User: How does this starting nanobody sit on its target, a plasmid stabilization system protein from Pseudomonadota?

Target: MRLLWRPSAEEDRRAIFLYIATDNIAAAEALDDRIASCARQLLDFPGSGREGRISNTRELVIPGTRYLIVYSASQETTEIIRVLHTAQKWPPDEDSPEN

Nanobody: QVQLVESGGGLVQAGGSLRLSCAVSGRNVSNYPMGWFRQAPGKEREFVATIIRGDRYTLYADSVKGRFTISRDTAKNMVFLQMNSLKIEDTALYYCAVRLRAEGSSFLQAENYDYWGQGTQVTVSS

Here is the predicted structure of the unmutated complex.
């Protein structure tokens, strides 16, 4: 069983860390550790997230935080697709009714 | 209690390279943020680069992105700055610093770093 991080998810992690760490390094480190821990737990419990808003994905809210992990899981691989703040619009709507 | 000693500065022609080293004694700092700052004559000290969470995250000033690389050797308690494609405006006294406190504001601000080296001079000539 393998844990894979899509480049988009790695960039999400980096952006989240740097955003928080400019004000609170300890909080940024704790969240980064929790993101990694939750992603690793999906290897053992791939069904712990809910059915995702994008087909063939699942979403796990990271307990005690306002972040969620978007992932997919197969017999051999759990792939982390994004790490998002729950206030972020997801999925992105390219056809959103803009003014 | 913590001492930082920079080395590797010198005179170099524009377009050349230098590698700065920072040796830390008194305490293992491999898991603490470390950064490089520089100060040219008559100017304020400016942020150059920082390395965070061991070597997992790095941040660079826009003026050095793509030319400088910060790294660390945790076994030797050292941090490095590889400087490539040097320009005359890179001429400055370069300092390394470490931040031991968990709270505070931006990595970009010198006042948020607890211990400093004496600096090593980098002079870039045309």
């Amino acid at each position: 069983m393998r844990l894979l991080w899509r480049p988009s998810a790695e960039e999400d992690r980096r952006a989240i860390f740097l955003y928080i760490a400019t004000d609170n390094i300890a909080a940024a480190e704790a969240l980064d550790d929790r993101i990694a821990s939750c992603a690793r737990q999906l290897l053992d419990f791939p069904g712990s997230g809910r059915e995702g808003r994008i087909s063939n994905t699942r979403e796990l809210v990271i307990p005690g935080t306002r972040y969620l992990i978007v992932y997919s899981a197969s017999q051999e691989t759990t792939e982390i697709i994004r790490v998002l703040h729950t206030a972020q619009k997801w999925p992105p709507d390219e056809d959103s009714p803009e003014n | 209690q913590v001492q930082l000693v920079e080395s590797g500065g010198g005179l170099v022609q524009a377009g050349g390279s230098l590698r700065l080293s920072c040796a830390v004694s008194g305490r293992n700092v491999s898991n603490y943020p470390m950064g490089w700052f520089r100060q040219a004559p008559g100017k304020e000290r400016e942020f150059v680069a920082t390395i965070i969470r061991g070597d997992r995250y790095t941040l660079y000033a826009d003026s050095v992105k793509g030319r400088f690389t910060i790294s660390r050797d945790t076994a030797k308690n050292m941090v490095f700055l590889q400087m490539n494609s040097l320009k005359i405006e890179d001429t400055a006294l370069y300092y390394c610093a470490v931040r031991l406190r968990a709270e505070g504001s931006s990595f970009l601000q010198a006042e948020n770093y607890d211990y400093w080296g004496q600096g090593t001079q980098v002079t870039v000539s045309s």

Model: With each chain numbered sequentially, CDR2 covers target F17 and nearby charged helix residues, while CDR3 lies along target A21 to A26. All structures and binding effects here are computed predictions, not measurements.

User: What does F107A in CDR3 do?

Model: F107 rests against target A21 and I25. The mutation is predicted to strengthen binding, and this mutant becomes the reference. Alanine keeps the I25 contact, and binder residues 105 to 107 gain backbone hydrogen bonds, although binder T58 loses one to target R14. The smaller side chain probably lets the loop settle closer.

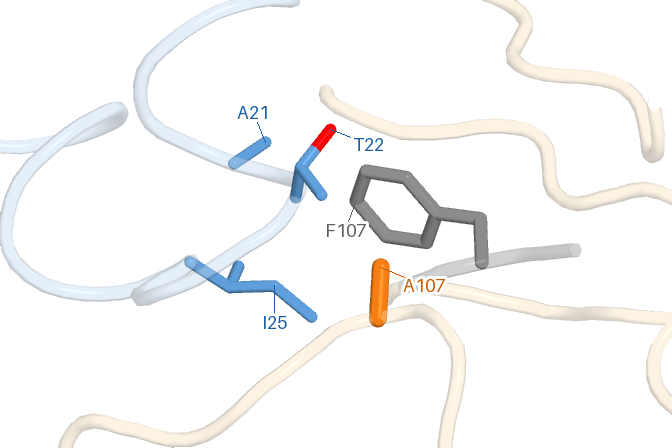
F107A beside target A21, T22 and I25, with the old side chain gray, the new one orange and target residues blue. Here and below, any dashes link polar atoms that lie close in one sampled model; a bond that most other predictions lack is treated as absent in the text.

User: And A107K?

Model: A107 touches target I25 and hydrogen-bonds to the A21 backbone. Predicted affinity is far lower, with no reliable placement of the binder. A long, charged side chain likely cannot fit this snug, nonpolar spot.

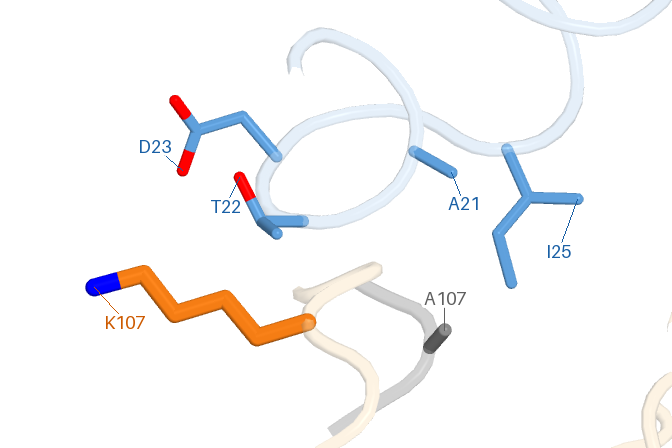
A107K with target A21, T22, D23 and I25.

User: What about S105K?

Model: S105 shares a backbone hydrogen bond with target I25. Predicted affinity is essentially unchanged, so serine stays. Lysine keeps that bond, which needs no particular side chain, while binder R56 loses its salt bridge to target E10.

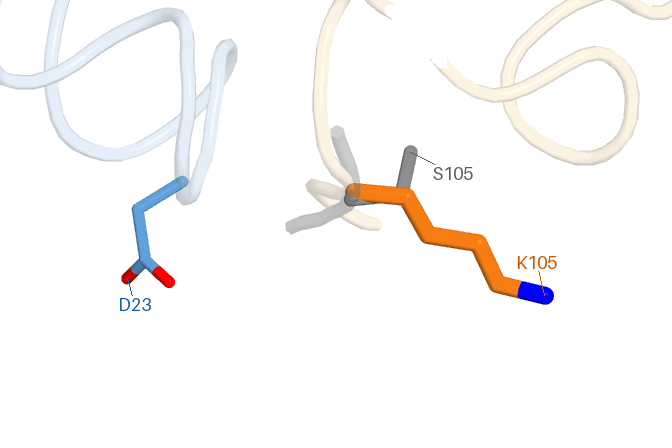
S105K near target D23.

User: How does L108S fare?

Model: L108 leans on target T22. The modelled interface deteriorates sharply, leaving the pose uncertain. Serine is probably too small and polar to replace leucine's packing.

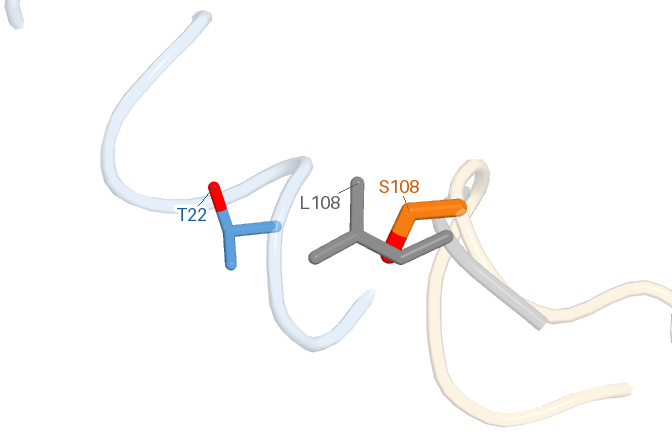
L108S, overlaid on the reference pose, with target T22.

User: What happens with E103W?

Model: E103 only grazes target A26. The mutation is expected to reduce affinity. Tryptophan also just brushes A26, so its bulk apparently adds nothing, and the salt bridge from binder R56 to target E10 disappears.

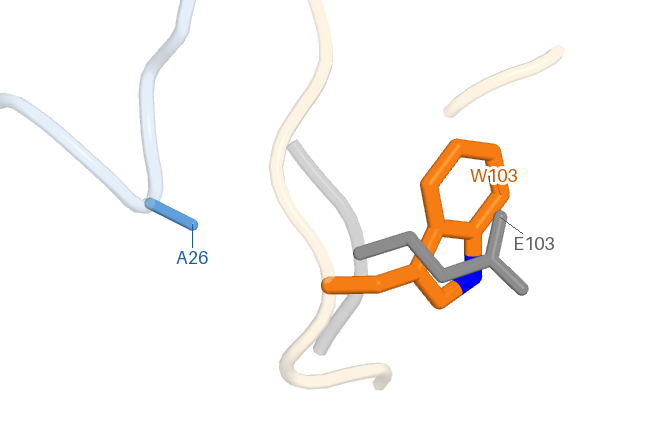
E103W near target A26.

User: And E103D/G104T/S105V together?

Model: E103 and G104 skim target A26, G104 also skims N24, and S105 bonds to the I25 backbone. The combination is predicted to weaken binding greatly, and no dependable pose emerges. Replacing glycine and adding branched side chains may strain the turn, but no single mutation can be blamed.

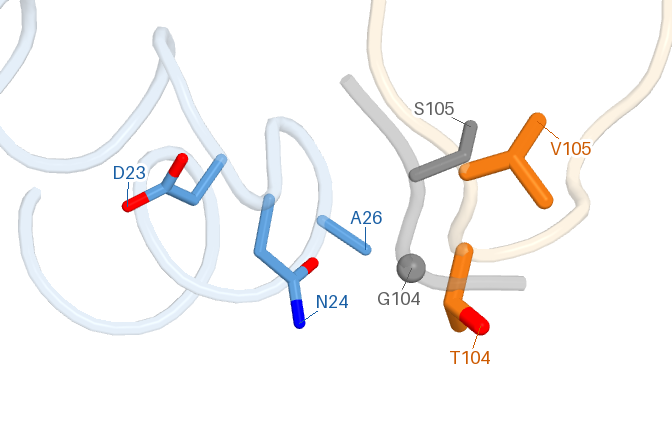
S105V and G104T with target D23, N24 and A26.

User: What does I52F do in CDR2?

Model: I52 contacts target F17. The modelled interface improves, making this the reference. The ring reaches target F17, L18, A21 and I25, and binder L59 now meets L18. Filling this hydrophobic patch seems to outweigh binder R53 losing its contacts with target F17, D32 and the E29 backbone.

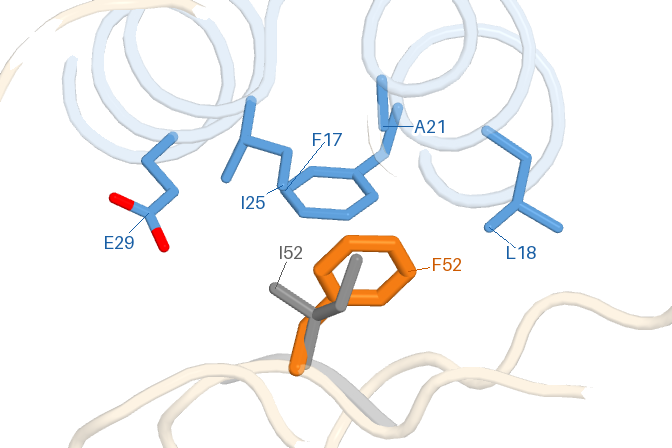
I52F with target F17, L18, A21, I25 and E29.

User: What about R56V/Y57T/G104E?

Model: R56 sits near the like-charged target R13. Y57 lies against target R14, F17 and D32 and hydrogen-bonds to R13 and D32, while G104 grazes N24 and A26. Predicted affinity is much lower, and the binder has no trustworthy position. Losing tyrosine's ring and hydroxyl is a plausible cause, though the mutations are not separated.

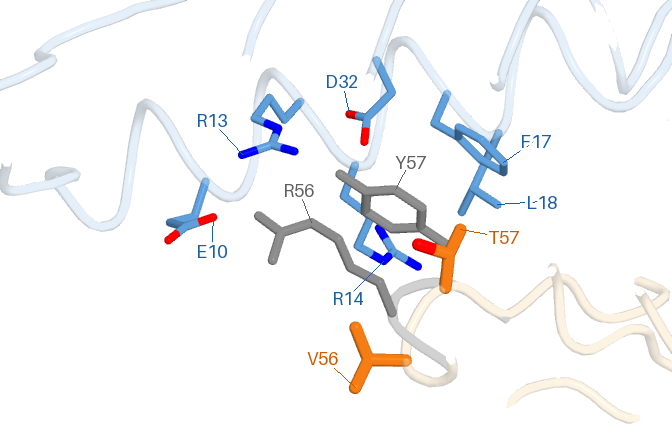
Y57T and R56V, overlaid on the reference pose, with target R13, R14, F17 and D32.

User: And P33N/Y57H/L108A?

Model: P33 in CDR1 touches target I25, Y57 spans target R13, R14, F17 and D32, and L108 meets target T22. This set is expected to reduce affinity severely, with the pose unresolved. Thinning the packing in all three loops at once may be responsible.

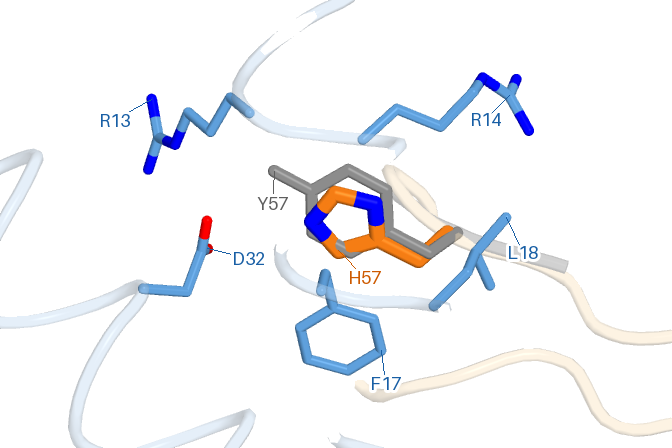
Y57H with target R13, R14, F17 and D32.

User: How about F52W/R53F/R56T?

Model: F52 fills the hydrophobic patch, R53 forms salt bridges with target E29 and D33, and R56 neighbors target R13. The modelled interface deteriorates greatly, giving no credible pose. Tryptophan might overfill the patch, and phenylalanine cannot pair with acids, but their shares are unknown.

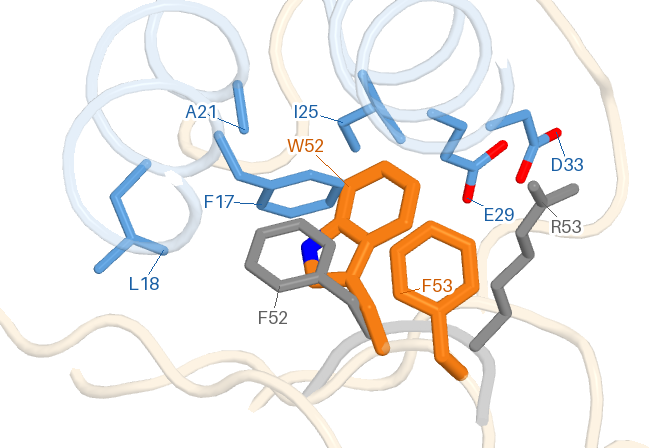
F52W and R53F, overlaid on the reference pose, with target F17, I25, E29 and D33.

User: What does R53T do alone?

Model: R53 pairs with target E29 and D33. Predicted affinity is far lower, and the placement becomes uncertain. Short, neutral threonine can make neither salt bridge, which suggests they anchor CDR2.

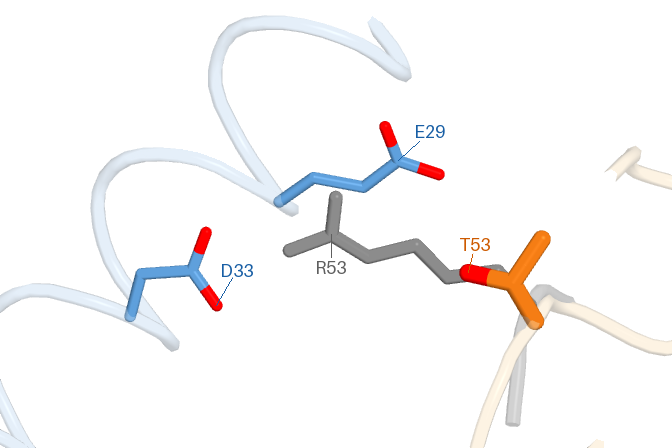
R53T, overlaid on the reference pose, with target E29 and D33.

User: And R56G alone?

Model: R56 lies close to target R13, positive beside positive. The mutation is predicted to weaken binding substantially. Glycine makes no lasting target contact, and the contacts do not explain the loss. It may loosen the loop or remove attraction to nearby acids.

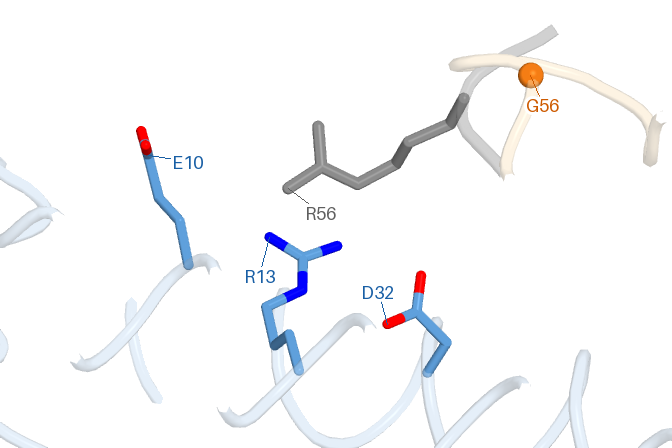
R56G with target E10, R13 and D32.

User: What about N112S in CDR3?

Model: N112 has no persistent contact with the target. Predicted affinity is higher, and this mutant becomes the reference. Serine makes no lasting contact either, so the cause is unclear, perhaps an effect on loop shape.

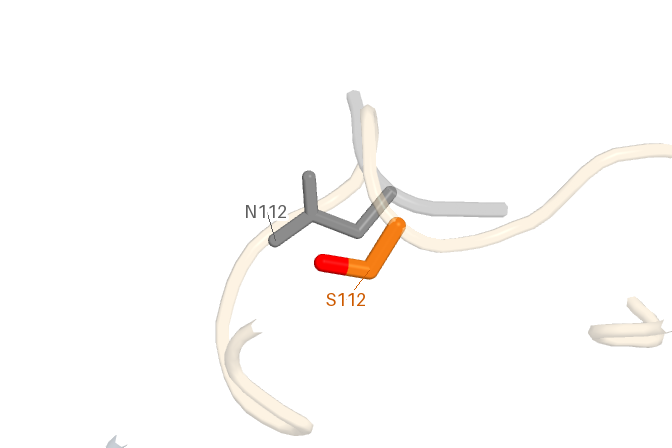
N112S, with no target residue close enough to draw.

User: What does S105K do in this background?

Model: S105 still bonds to the backbone of target I25. The modelled interface holds about level, so the reference stands. Lysine preserves the bond, again suggesting that the backbone matters most here.

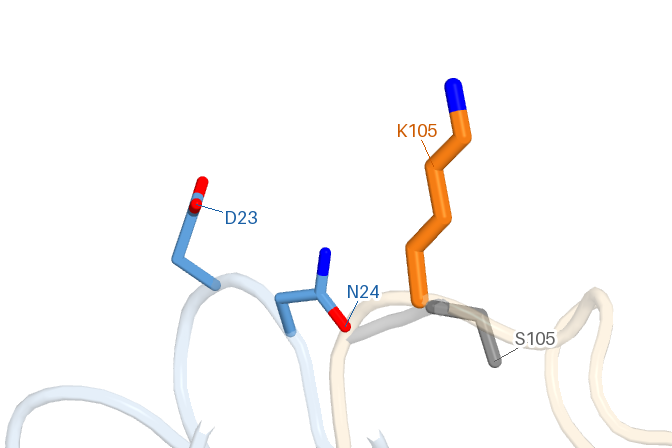
S105K near target D23 and N24.

User: And R53K/R56G/Y57H?

Model: R53 pairs with target E29 and D33. In this reference R56 pairs with target D32, to which Y57 also hydrogen-bonds. The trio is expected to reduce affinity greatly. Lysine touches E29 without either salt bridge, glycine loses contact, and histidine keeps only target R14 and F17. The polar network appears dismantled, though R56G was already costly alone.

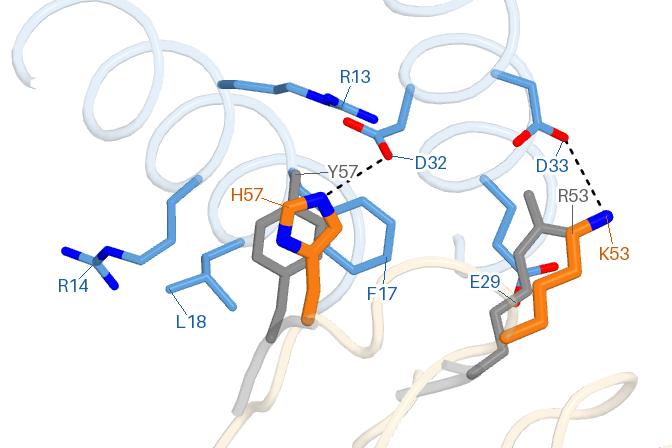
Y57H and R53K with target R14, F17, E29, D32 and D33.

User: How does Y57R fare?

Model: Y57 lies against target R13, R14, F17 and D32, hydrogen-bonding to D32. The modelled interface deteriorates. Arginine keeps F17 and, along with binder R53, gains a salt bridge to D32. However, it loses the R14 packing and brings positive charge near R13, so tyrosine's broad, neutral ring probably fits better.

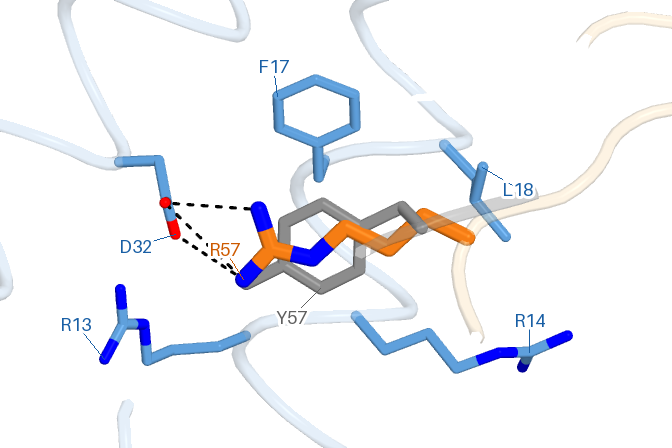
Y57R with target R13, R14, F17 and D32.

User: What about R99V/A102E/S105K?

Model: R99 touches target I25, A102 grazes target A26, and S105 bonds to the I25 backbone. Together the mutations are expected to enhance affinity, and the mutant becomes the reference. V99 and K105 keep those contacts. E102 nestles against target I25 and A26 and bonds to the A26 backbone, despite sitting near the like-charged E29. Binder P33 gains contact with target I25, and binder E103 with N24 and A26, while binder S106 loses packing against D23. A closer fit around this target stretch is the likely reason. S105K alone was neutral, and the other two mutations cannot be told apart.

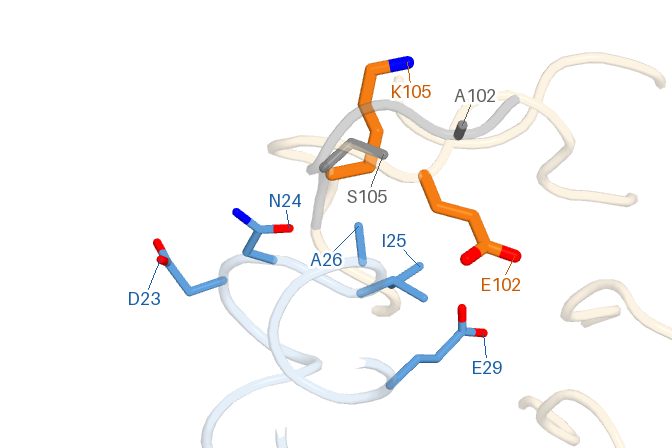
S105K and A102E with target N24, I25, A26 and E29.

User: Which design is best overall?

Model: It is I52F/R99V/A102E/S105K/F107A/N112S, with a confidently modelled interface and far higher predicted affinity than the start.

Sequence: QVQLVESGGGLVQAGGSLRLSCAVSGRNVSNYPMGWFRQAPGKEREFVATIFRGDRYTLYADSVKGRFTISRDTAKNMVFLQMNSLKIEDTALYYCAVVLREEGKSALQAESYDYWGQGTQVTVSS

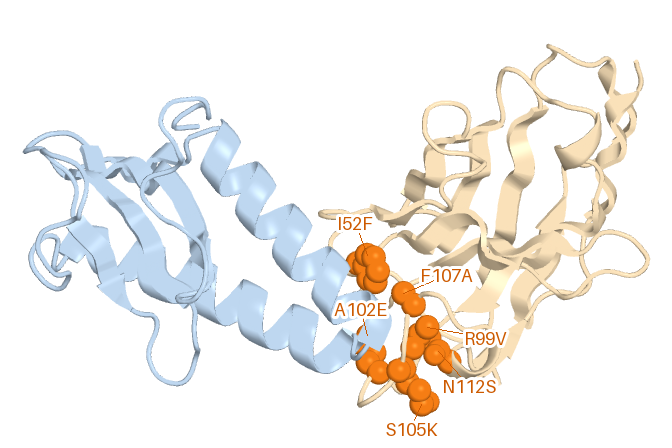
The final complex, with the target pale blue, the binder pale orange and side chains that differ from the start as orange spheres.

User: So what does this target want from a binder?

Model: The predictions favor phenylalanine at binder position 52, covering target F17, L18, A21 and I25. Beside it they favor R53 paired with target E29 and D33, R56 near target D32, and Y57 lying across target R14 and F17.

In CDR3 they favor backbone hydrogen bonds along target A21 to A26, with small alanine at 107 and leucine at 108 against target T22. Position 105 accepts serine or lysine. V99 and E102 are supported only as part of a set, and S112 helps for reasons the contacts do not show.

They argue against long or bulky side chains at 107, tryptophan at 103, serine at 108, arginine at 57, and shortening the arginines at 53 or 56.